# Fitting a minibinder to the helices of a cyanobacterial TPR protein

A protein surface that mixes oily side chains with carboxylates sets a binder two tasks. It must shield the nonpolar groups from water, and it must leave the charges beside them either solvated or paired. The tetratricopeptide TPR_2 repeat protein from Cyanobacteriota presents such a surface, largely helical, with tryptophan, phenylalanine, methionine and leucine lying among acidic residues.

The target sequence, possibly one domain of the protein, is: MDLNPANVRAWINQGVTFREMGLYDLAVENFDIAGIIGNSLHERIYAERGRAYHLRGDWNCAVADYQNALELLALQPNLINYQQKVQSWLDELLDPSKNFLD

The starting minibinder has 70 residues: MPSEEVEEVTSEIFEKIVGDEERQERIGRNITEEDRQRIEELFEALKRGEKSVEEVIEEITEILEEVLRR

Structure prediction before any mutation:
Amino acid sequence: MDLNPANVRAWINQGVTFREMGLYDLAVENFDIAGIIGNSLHERIYAERGRAYHLRGDWNCAVADYQNALELLALQPNLINYQQKVQSWLDELLDPSKNFLD
Amino acid sequence: MPSEEVEEVTSEIFEKIVGDEERQERIGRNITEEDRQRIEELFEALKRGEKSVEEVIEEITEILEEVLRR
Repeated sequence: MDLNPANVRAWINQGVTFREMGLYDLAVENFDIAGIIGNSLHERIYAERGRAYHLRGDWNCAVADYQNALELLALQPNLINYQQKVQSWLDELLDPSKNFLD
Repeated sequence: MPSEEVEEVTSEIFEKIVGDEERQERIGRNITEEDRQRIEELFEALKRGEKSVEEVIEEITEILEEVLRR
């Protein structure tokens, strides 16, 4: 197992790049790899994978990932800005006014 | 869980787009849900052993080139 945090961060960053391009399957695969090879940044891995699931339309997986991320972030008050961003993503998904169901 | 084959596919595709912000932006702007479903099916075929790493890389590359031509 590669314990170098830079390698974990590199896989996360590749995943984010793919997600921003709309390549959600590639993004999820990168986030999964980050989670297997590392023992750090799990709150970020969950949050960013949750966003990829959300945008792909896998809402149950997205909710589960967001909730896991927020649980870990609750233990890290120095990451309040990131916590608020992840909460806004979850709120967006759960907001019935988003015209997904209107 | 991800296999070495999945890792190789994602890395090879990333190498085709890294450093080319115009291609990245055009793909993001033009990709459709149908394109995403085709890519998803390729990863499923890879995981089931129905397609090789090389075949999946080539087919994803063709999908992205089609998107870029739009």

Each design is made from the best one so far, called the reference, and compared with it. All structures and outcomes here come from computational prediction, with no laboratory measurement behind them. Changes always refer to the binder, and target residues are labelled as such.

## T10V/K47M

In the starting binder, T10 on helix 1 rests against target L26, and K47 on helix 3 forms a salt bridge with target E29. With both made nonpolar, the design ranks worse.

V10 only brushes its target neighbours, and M47 makes no lasting contact. Leaving target E29 without its positive partner is a plausible cost, although the valine may share the blame.

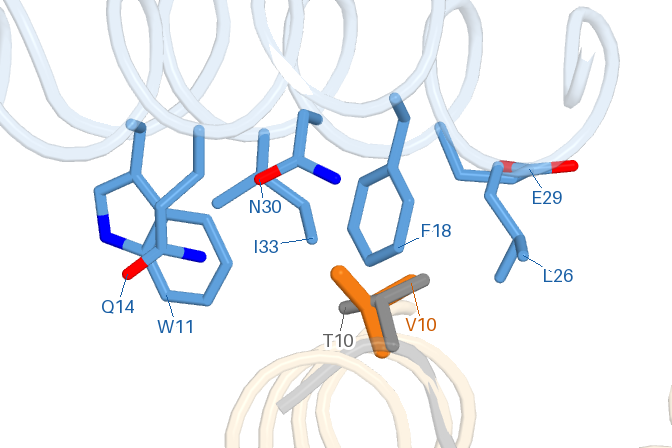
T10V among target W11, Q14, F18, L26, E29 and N30, with the old side chain gray, the new one orange and target residues blue. The close-ups each come from a single predicted structure, whose polar contacts are dashed; a bond that most other predictions lack is treated as absent in the text.

## E7M

E7, on helix 1, lies against target W11 and I33. Methionine offers similar reach without the charge. Predicted affinity falls sharply.

M7 retains only the contact with target W11, and the binder sits in a different pose. The glutamate may help to set the orientation in this sequence, even though its partners are hydrophobic.

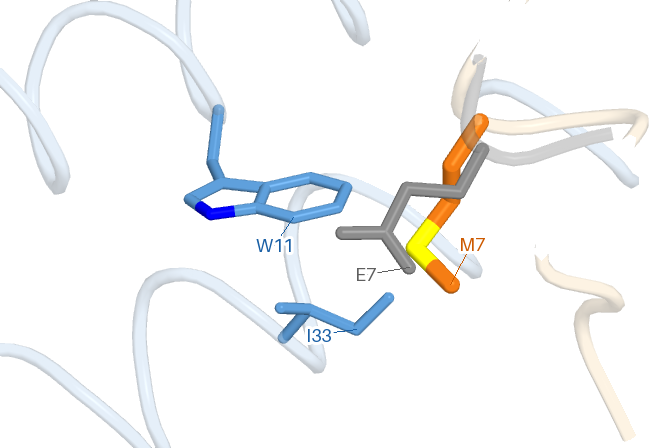
E7M beside target W11 and I33, with the old binder laid onto the new pose.

## E40G

E40, on helix 3, packs against target D25 and forms a backbone hydrogen bond to it, with the two negative charges close together. When glycine replaces it, the modelled interaction gets stronger.

G40 has little contact with target D25, and binder P2 no longer meets target I36. Relief of charge repulsion probably outweighs the lost packing. E40G is carried forward in the new reference.

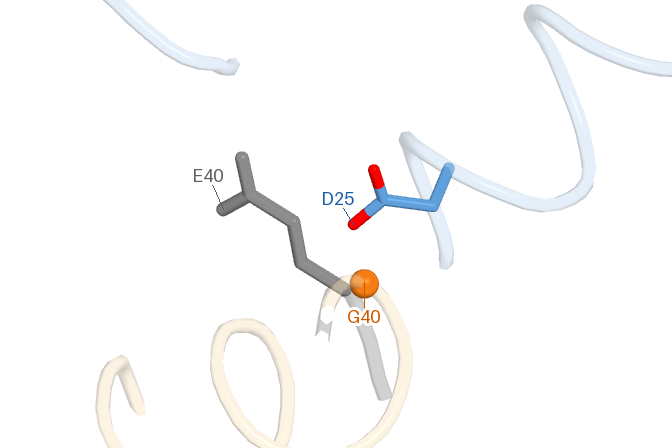
E40G next to target D25.

## I13F/F43I

This design exchanges two hydrophobic residues: I13 on helix 1, which contacts target F18, and F43 on helix 3, which covers target L26 and E29. It comes out far behind in the prediction.

The binder cannot be placed reliably, so no new contacts can be read. Because its composition is unchanged, side-chain shape probably matters at one or both sites.

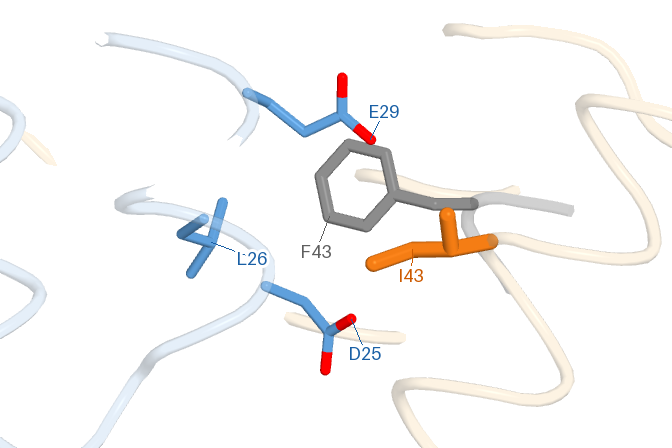
F43I near target D25, L26 and E29, with the variant laid onto the reference pose.

## E33R

E33, on helix 3, has no stable contact with the target. Reversing its charge leaves predicted affinity about the same.

R33 also finds no partner, and binder R36 loses its hydrogen bond to the backbone of target G22. Positive charge seems to offer little without an acidic residue to pair with. The change is not kept.

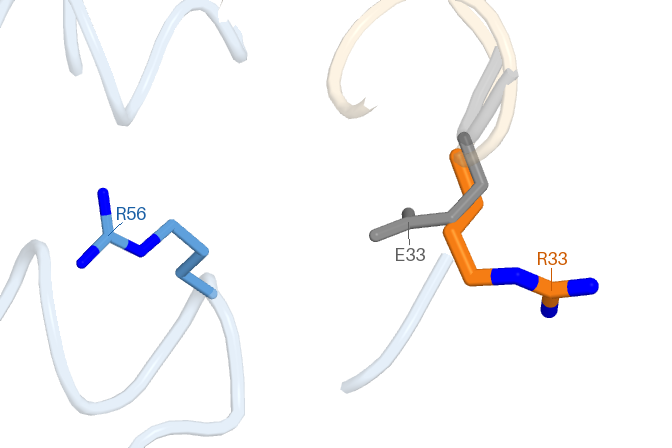
E33R shown with target R56.

## R36L/G40N

On helix 3, R36 hydrogen-bonds to the backbone of target G22 and leans on target Y24, while G40 grazes target D25. With leucine and asparagine in their places, the modelled interface deteriorates severely.

No dependable pose emerges. Leucine cannot supply arginine's side-chain hydrogen bond, and asparagine returns bulk to position 40. The bond alone is unlikely to explain the drop, since E33R loses it at no evident cost.

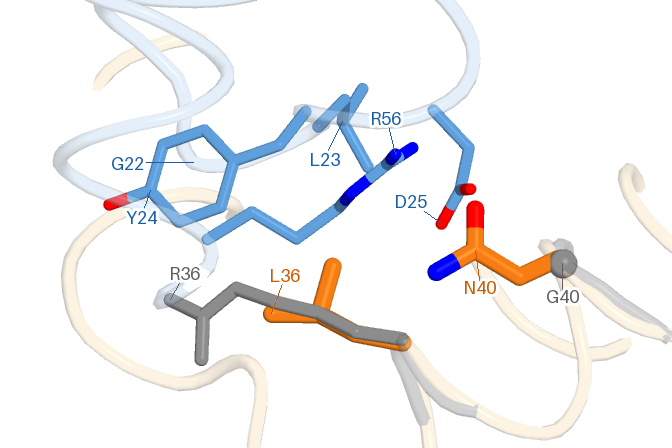
R36L/G40N laid onto the reference pose, near target G22, L23, Y24 and D25.

## M1V/V6Y/S11V

Binder M1 lightly touches target I36. On helix 1, V6 sits against target E29, and S11 skims target W11 and Q14. Changing all three gives a design that ranks far worse.

V1 makes no steady contact, Y6 stays on target E29, and V11 packs against target W11. Binder F43 gains contact with target D25, but the R36 hydrogen bond and the K47 salt bridge both disappear. The bulky tyrosine may displace the lysine from target E29, though its effect is not isolated.

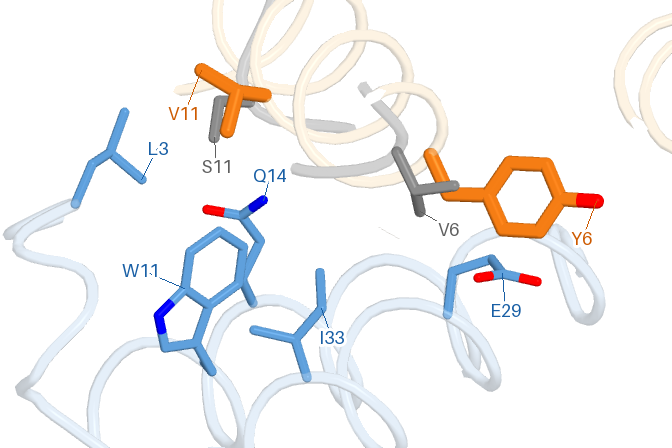
S11V and V6Y with target L3, W11, Q14, E29 and I33.

## E7D/Q24N/G40A

Two side chains lose a methylene group: E7, against target W11 and I33, and Q24 on helix 2, against target M21. G40, beside target D25, gains a methyl. The modelled interaction gets much weaker.

The binder's placement is now uncertain. Shorter reach or crowding at position 40 could be responsible, and chemically conservative changes can evidently be costly as a set.

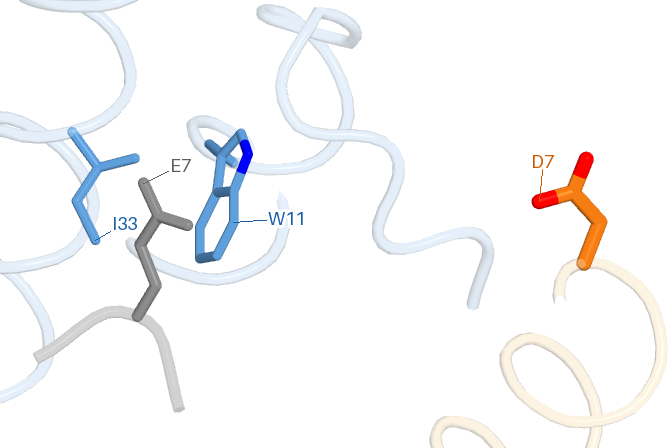
E7D by target W11 and I33, with the variant laid onto the reference pose.

## I13Q/F14W/Q24Y

I13 touches target F18, its neighbour F14 spans target Q14, T17 and F18, and Q24 meets target M21. With the first made polar and the others enlarged, predicted affinity falls steeply.

The prediction yields no trustworthy pose. One likely difficulty is that both helix 1 residues change around the same target ring, with glutamine giving poorer nonpolar cover and tryptophan needing more room.

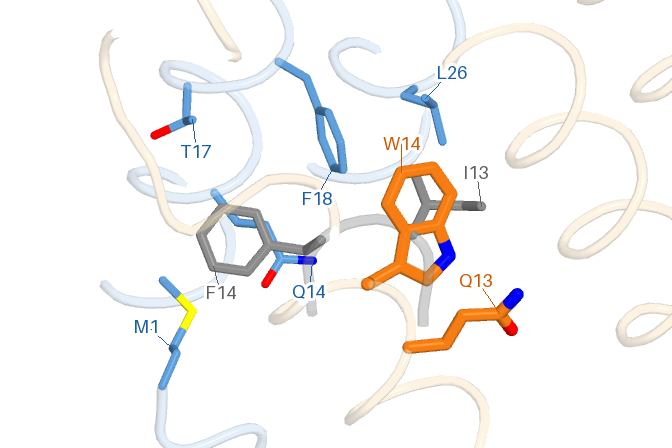
F14W and I13Q laid onto the reference pose, around target Q14, T17, F18 and L26.

## S11D/I27L/F43K

S11 lies at the fringe of target W11 and Q14, I27 on helix 2 contacts target M21, and F43 rests on target L26 and E29. This design adds two charges and moves a methyl branch. It ranks far worse.

Without a reliable pose, the cause stays open. Lysine might in principle pair with a nearby carboxylate, but burying its charge against target L26 would be expensive.

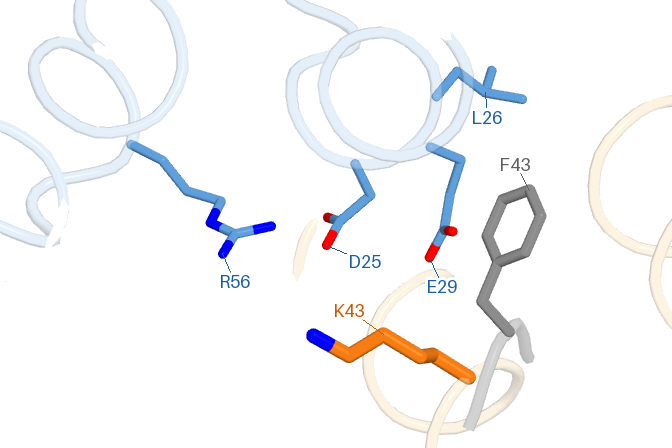
F43K laid onto the reference pose, with target D25, L26, E29 and R56.

## T10N/Q24R

Asparagine replaces T10, which touches target L26, and arginine replaces Q24, which touches target M21. The pair comes out far behind in the prediction.

The binder adopts another pose, in which R24 packs against target T17 and M21 and forms a salt bridge with target E20. N10 has no stable partner. The new ion pair apparently cannot make up for leaving the earlier arrangement.

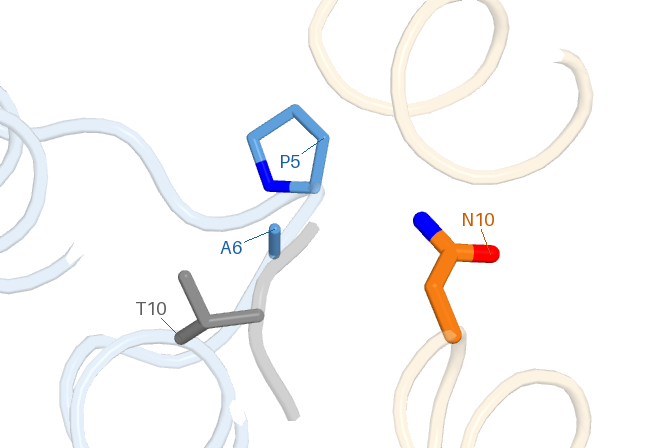
T10N with target P5 and A6, the old binder laid onto the new pose.

## E7M/T10S/S11T

Three helix 1 residues change together: E7 on target W11 and I33, T10 on target L26, and S11 at the edge of target W11 and Q14. The modelled interaction is essentially unchanged.

M7 contacts target M1, W11 and I33, S10 hydrogen-bonds to target N30, and T11 grazes target W11. Binder I17 loses contact with target F18. Since E7M alone is so costly, one or both accompanying changes appear to compensate, perhaps through the new hydrogen bond. The reference still carries only E40G.

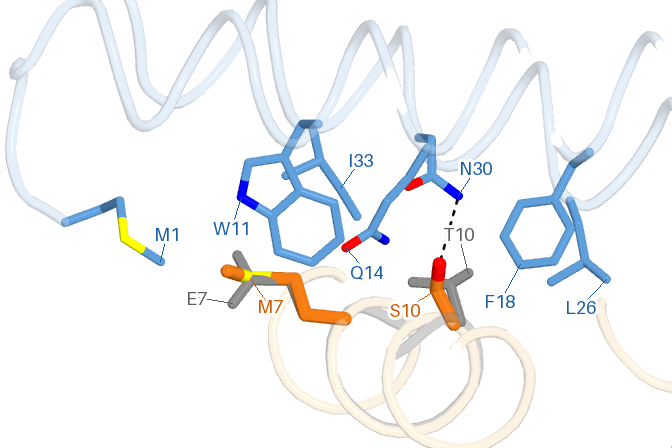
T10S and E7M amid target M1, W11, L26, N30 and I33.

## S3I

S3, near the start of helix 1, just reaches target I36. With isoleucine here, the design ranks about level with the reference.

I3 packs against target I36, but this added contact brings no clear benefit, and the change is not retained.

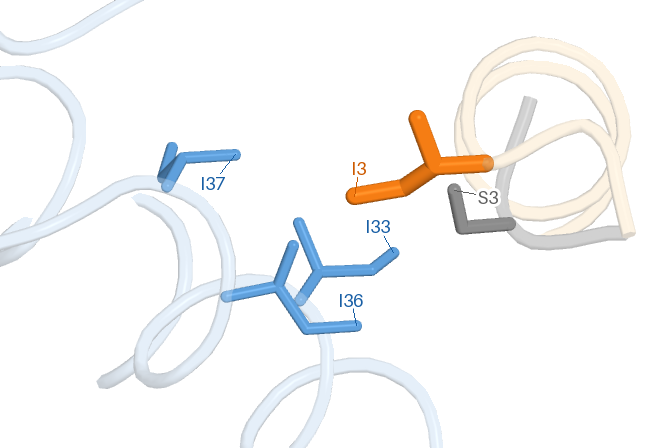
S3I beside target I33, I36 and I37.

## E25A/G28A/F43L

On helix 2, E25 has no steady target partner and G28 scarcely meets target M21. F43 covers target L26 and E29. With two alanines and a leucine substituted, predicted affinity rises.

A25 remains out of contact, A28 packs against target M21, and L43 lies on target D25 and L26. Binder I39 gains contact with target L26 as T10 loses it, and binder E44 comes close to the like charge of target E29. Alanine may fill a small gap and steady helix 2, or leucine may seat helix 3 better; their contributions cannot be separated. All three changes join E40G in the reference.

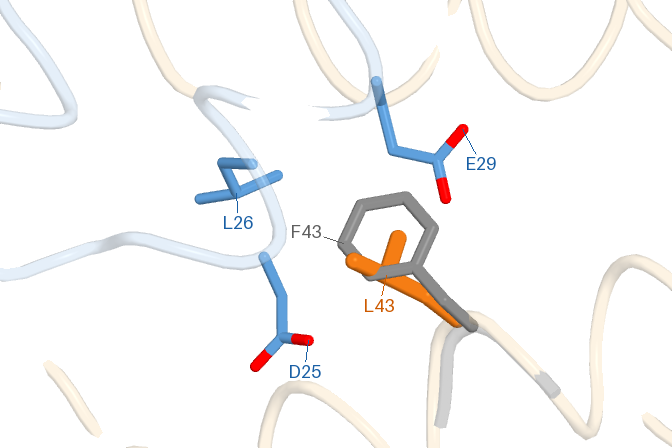
F43L with target D25, L26 and E29.

## I27F/L43V

I27, against target M21, grows into phenylalanine, while L43, against target D25 and L26, shrinks to valine. The modelled interface deteriorates greatly.

No pose can be assigned with confidence. Valine, like the isoleucine tried earlier at position 43, branches at the β-carbon and may fit less well than leucine or phenylalanine. However, each comes with a second change, and here the ring at position 27 could cause crowding.

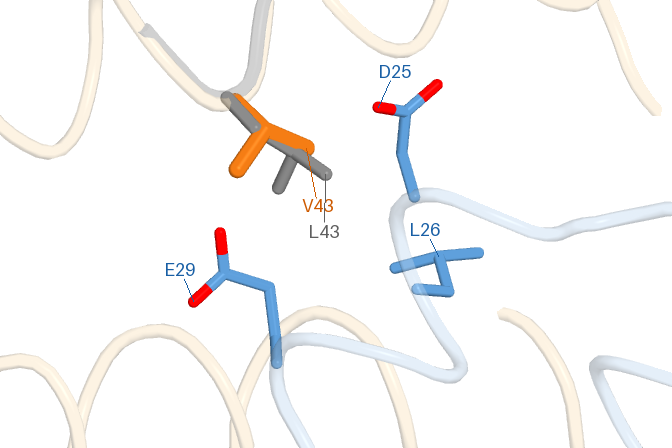
L43V laid onto the reference pose, near target D25, L26 and E29.

## V6F/E7L

V6 contacts target E29, and E7 contacts target W11 and I33. Replacing them with phenylalanine and leucine makes the modelled interaction weaker.

Both new residues keep those partners, and binder T10 gains contact with target N30. On helix 3, I39 leaves target L26, E44 is no longer close to target E29, and the K47 salt bridge breaks. Both designs with a ring at position 6 lose this bridge, which suggests that bulk there interferes with it.

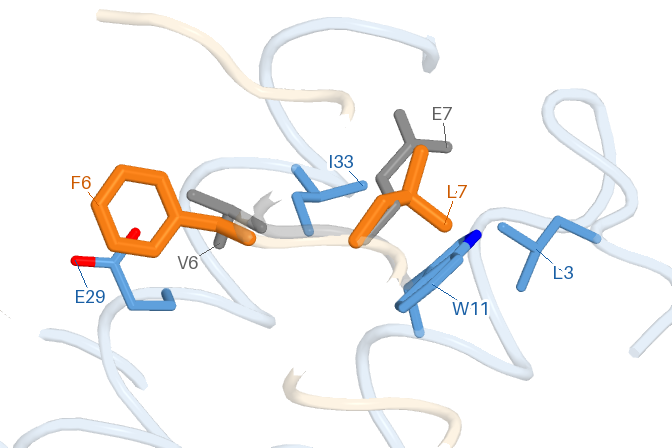
E7L and V6F with target L3, W11, E29 and I33.

## S3L/I17F

In the current reference, neither S3 nor I17, at opposite ends of helix 1, holds a steady target contact. With leucine and phenylalanine installed, the design comes out ahead in the prediction.

L3 reaches both target I33 and I36, whereas the earlier isoleucine packed only against the latter. F17 merely brushes target M21, but binder V18 gains contact with target T17, while I39 loses target L26. Broader nonpolar cover at either end of the helix could explain the gain. Both changes enter the reference.

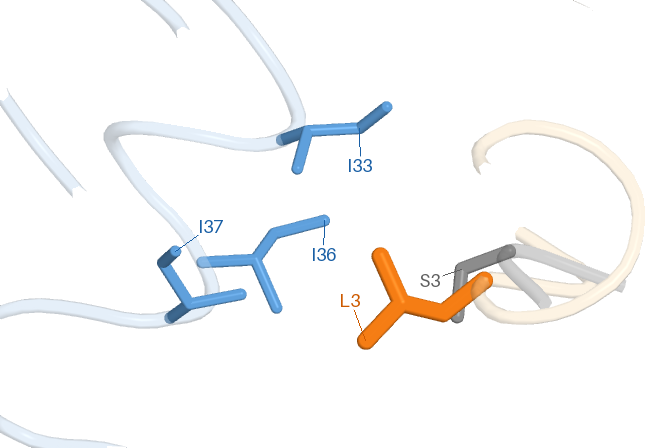
S3L beside target I33, I36 and I37.

## M1F

Binder M1, in the terminal loop, makes glancing contact with target E29, I33 and I36. Predicted affinity holds about steady when it becomes phenylalanine.

F1 packs against target D32, I33 and I36, and binder K47 adds packing against target E29. These contacts do not explain the lack of gain, and the reference stands.

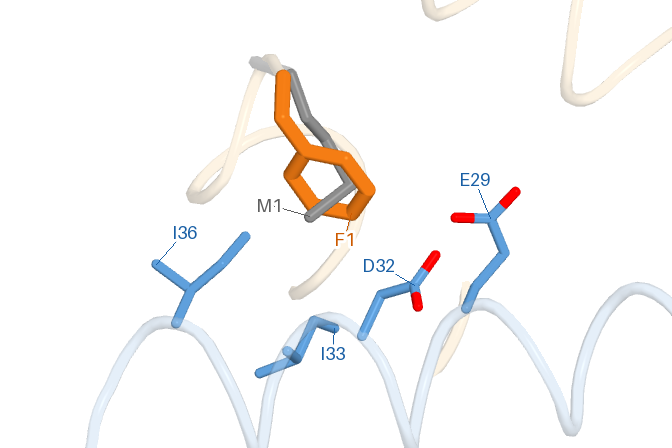
M1F with target E29, D32, I33 and I36.

## S3L/I17F/E25A/G28A/E40G/F43L

The best design overall carries these six changes. It ranks far better than the starting binder, and its interface is predicted with confidence.

Its sequence is: MPLEEVEEVTSEIFEKFVGDEERQARIARNITEEDRQRIGELLEALKRGEKSVEEVIEEITEILEEVLRR

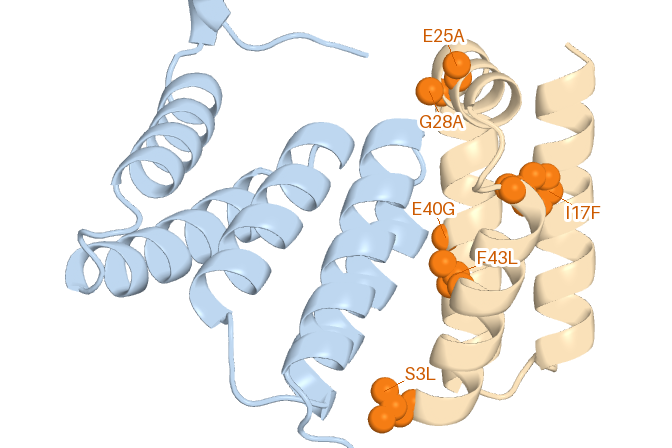
The whole final complex, with the target pale blue, the binder pale orange and the side chains that differ from the start as orange spheres.

## What this target wants from a binder

The predictions favor nonpolar side chains of well-matched size over the target's hydrophobic residues. Binder L3 covers target I33 and I36, while I13 and F14 cover target F18. Binder V18, Q24, I27 and A28 surround target M21; I27, I31 and L64 meet target L23; and L43 sits on target L26. Support for individual residues is indirect, coming from modelled contacts and grouped changes.

Among the polar features, the clearest preference is for glycine over glutamate at binder position 40, opposite target D25. The favored designs also keep K47 paired with target E29, R36 hydrogen-bonded to the backbone of target G22, a compact valine at position 6, and E7 against target W11 and I33.

The predictions argue against methionine at binder position 7 on its own. More tentatively, they disfavor rings at position 6, β-branched or charged residues at 43, loss of the lysine at 47, and reshaping the pair at 13 and 14. An added contact is no guarantee of higher predicted affinity, especially when the pose shifts or the salt bridge to target E29 is lost.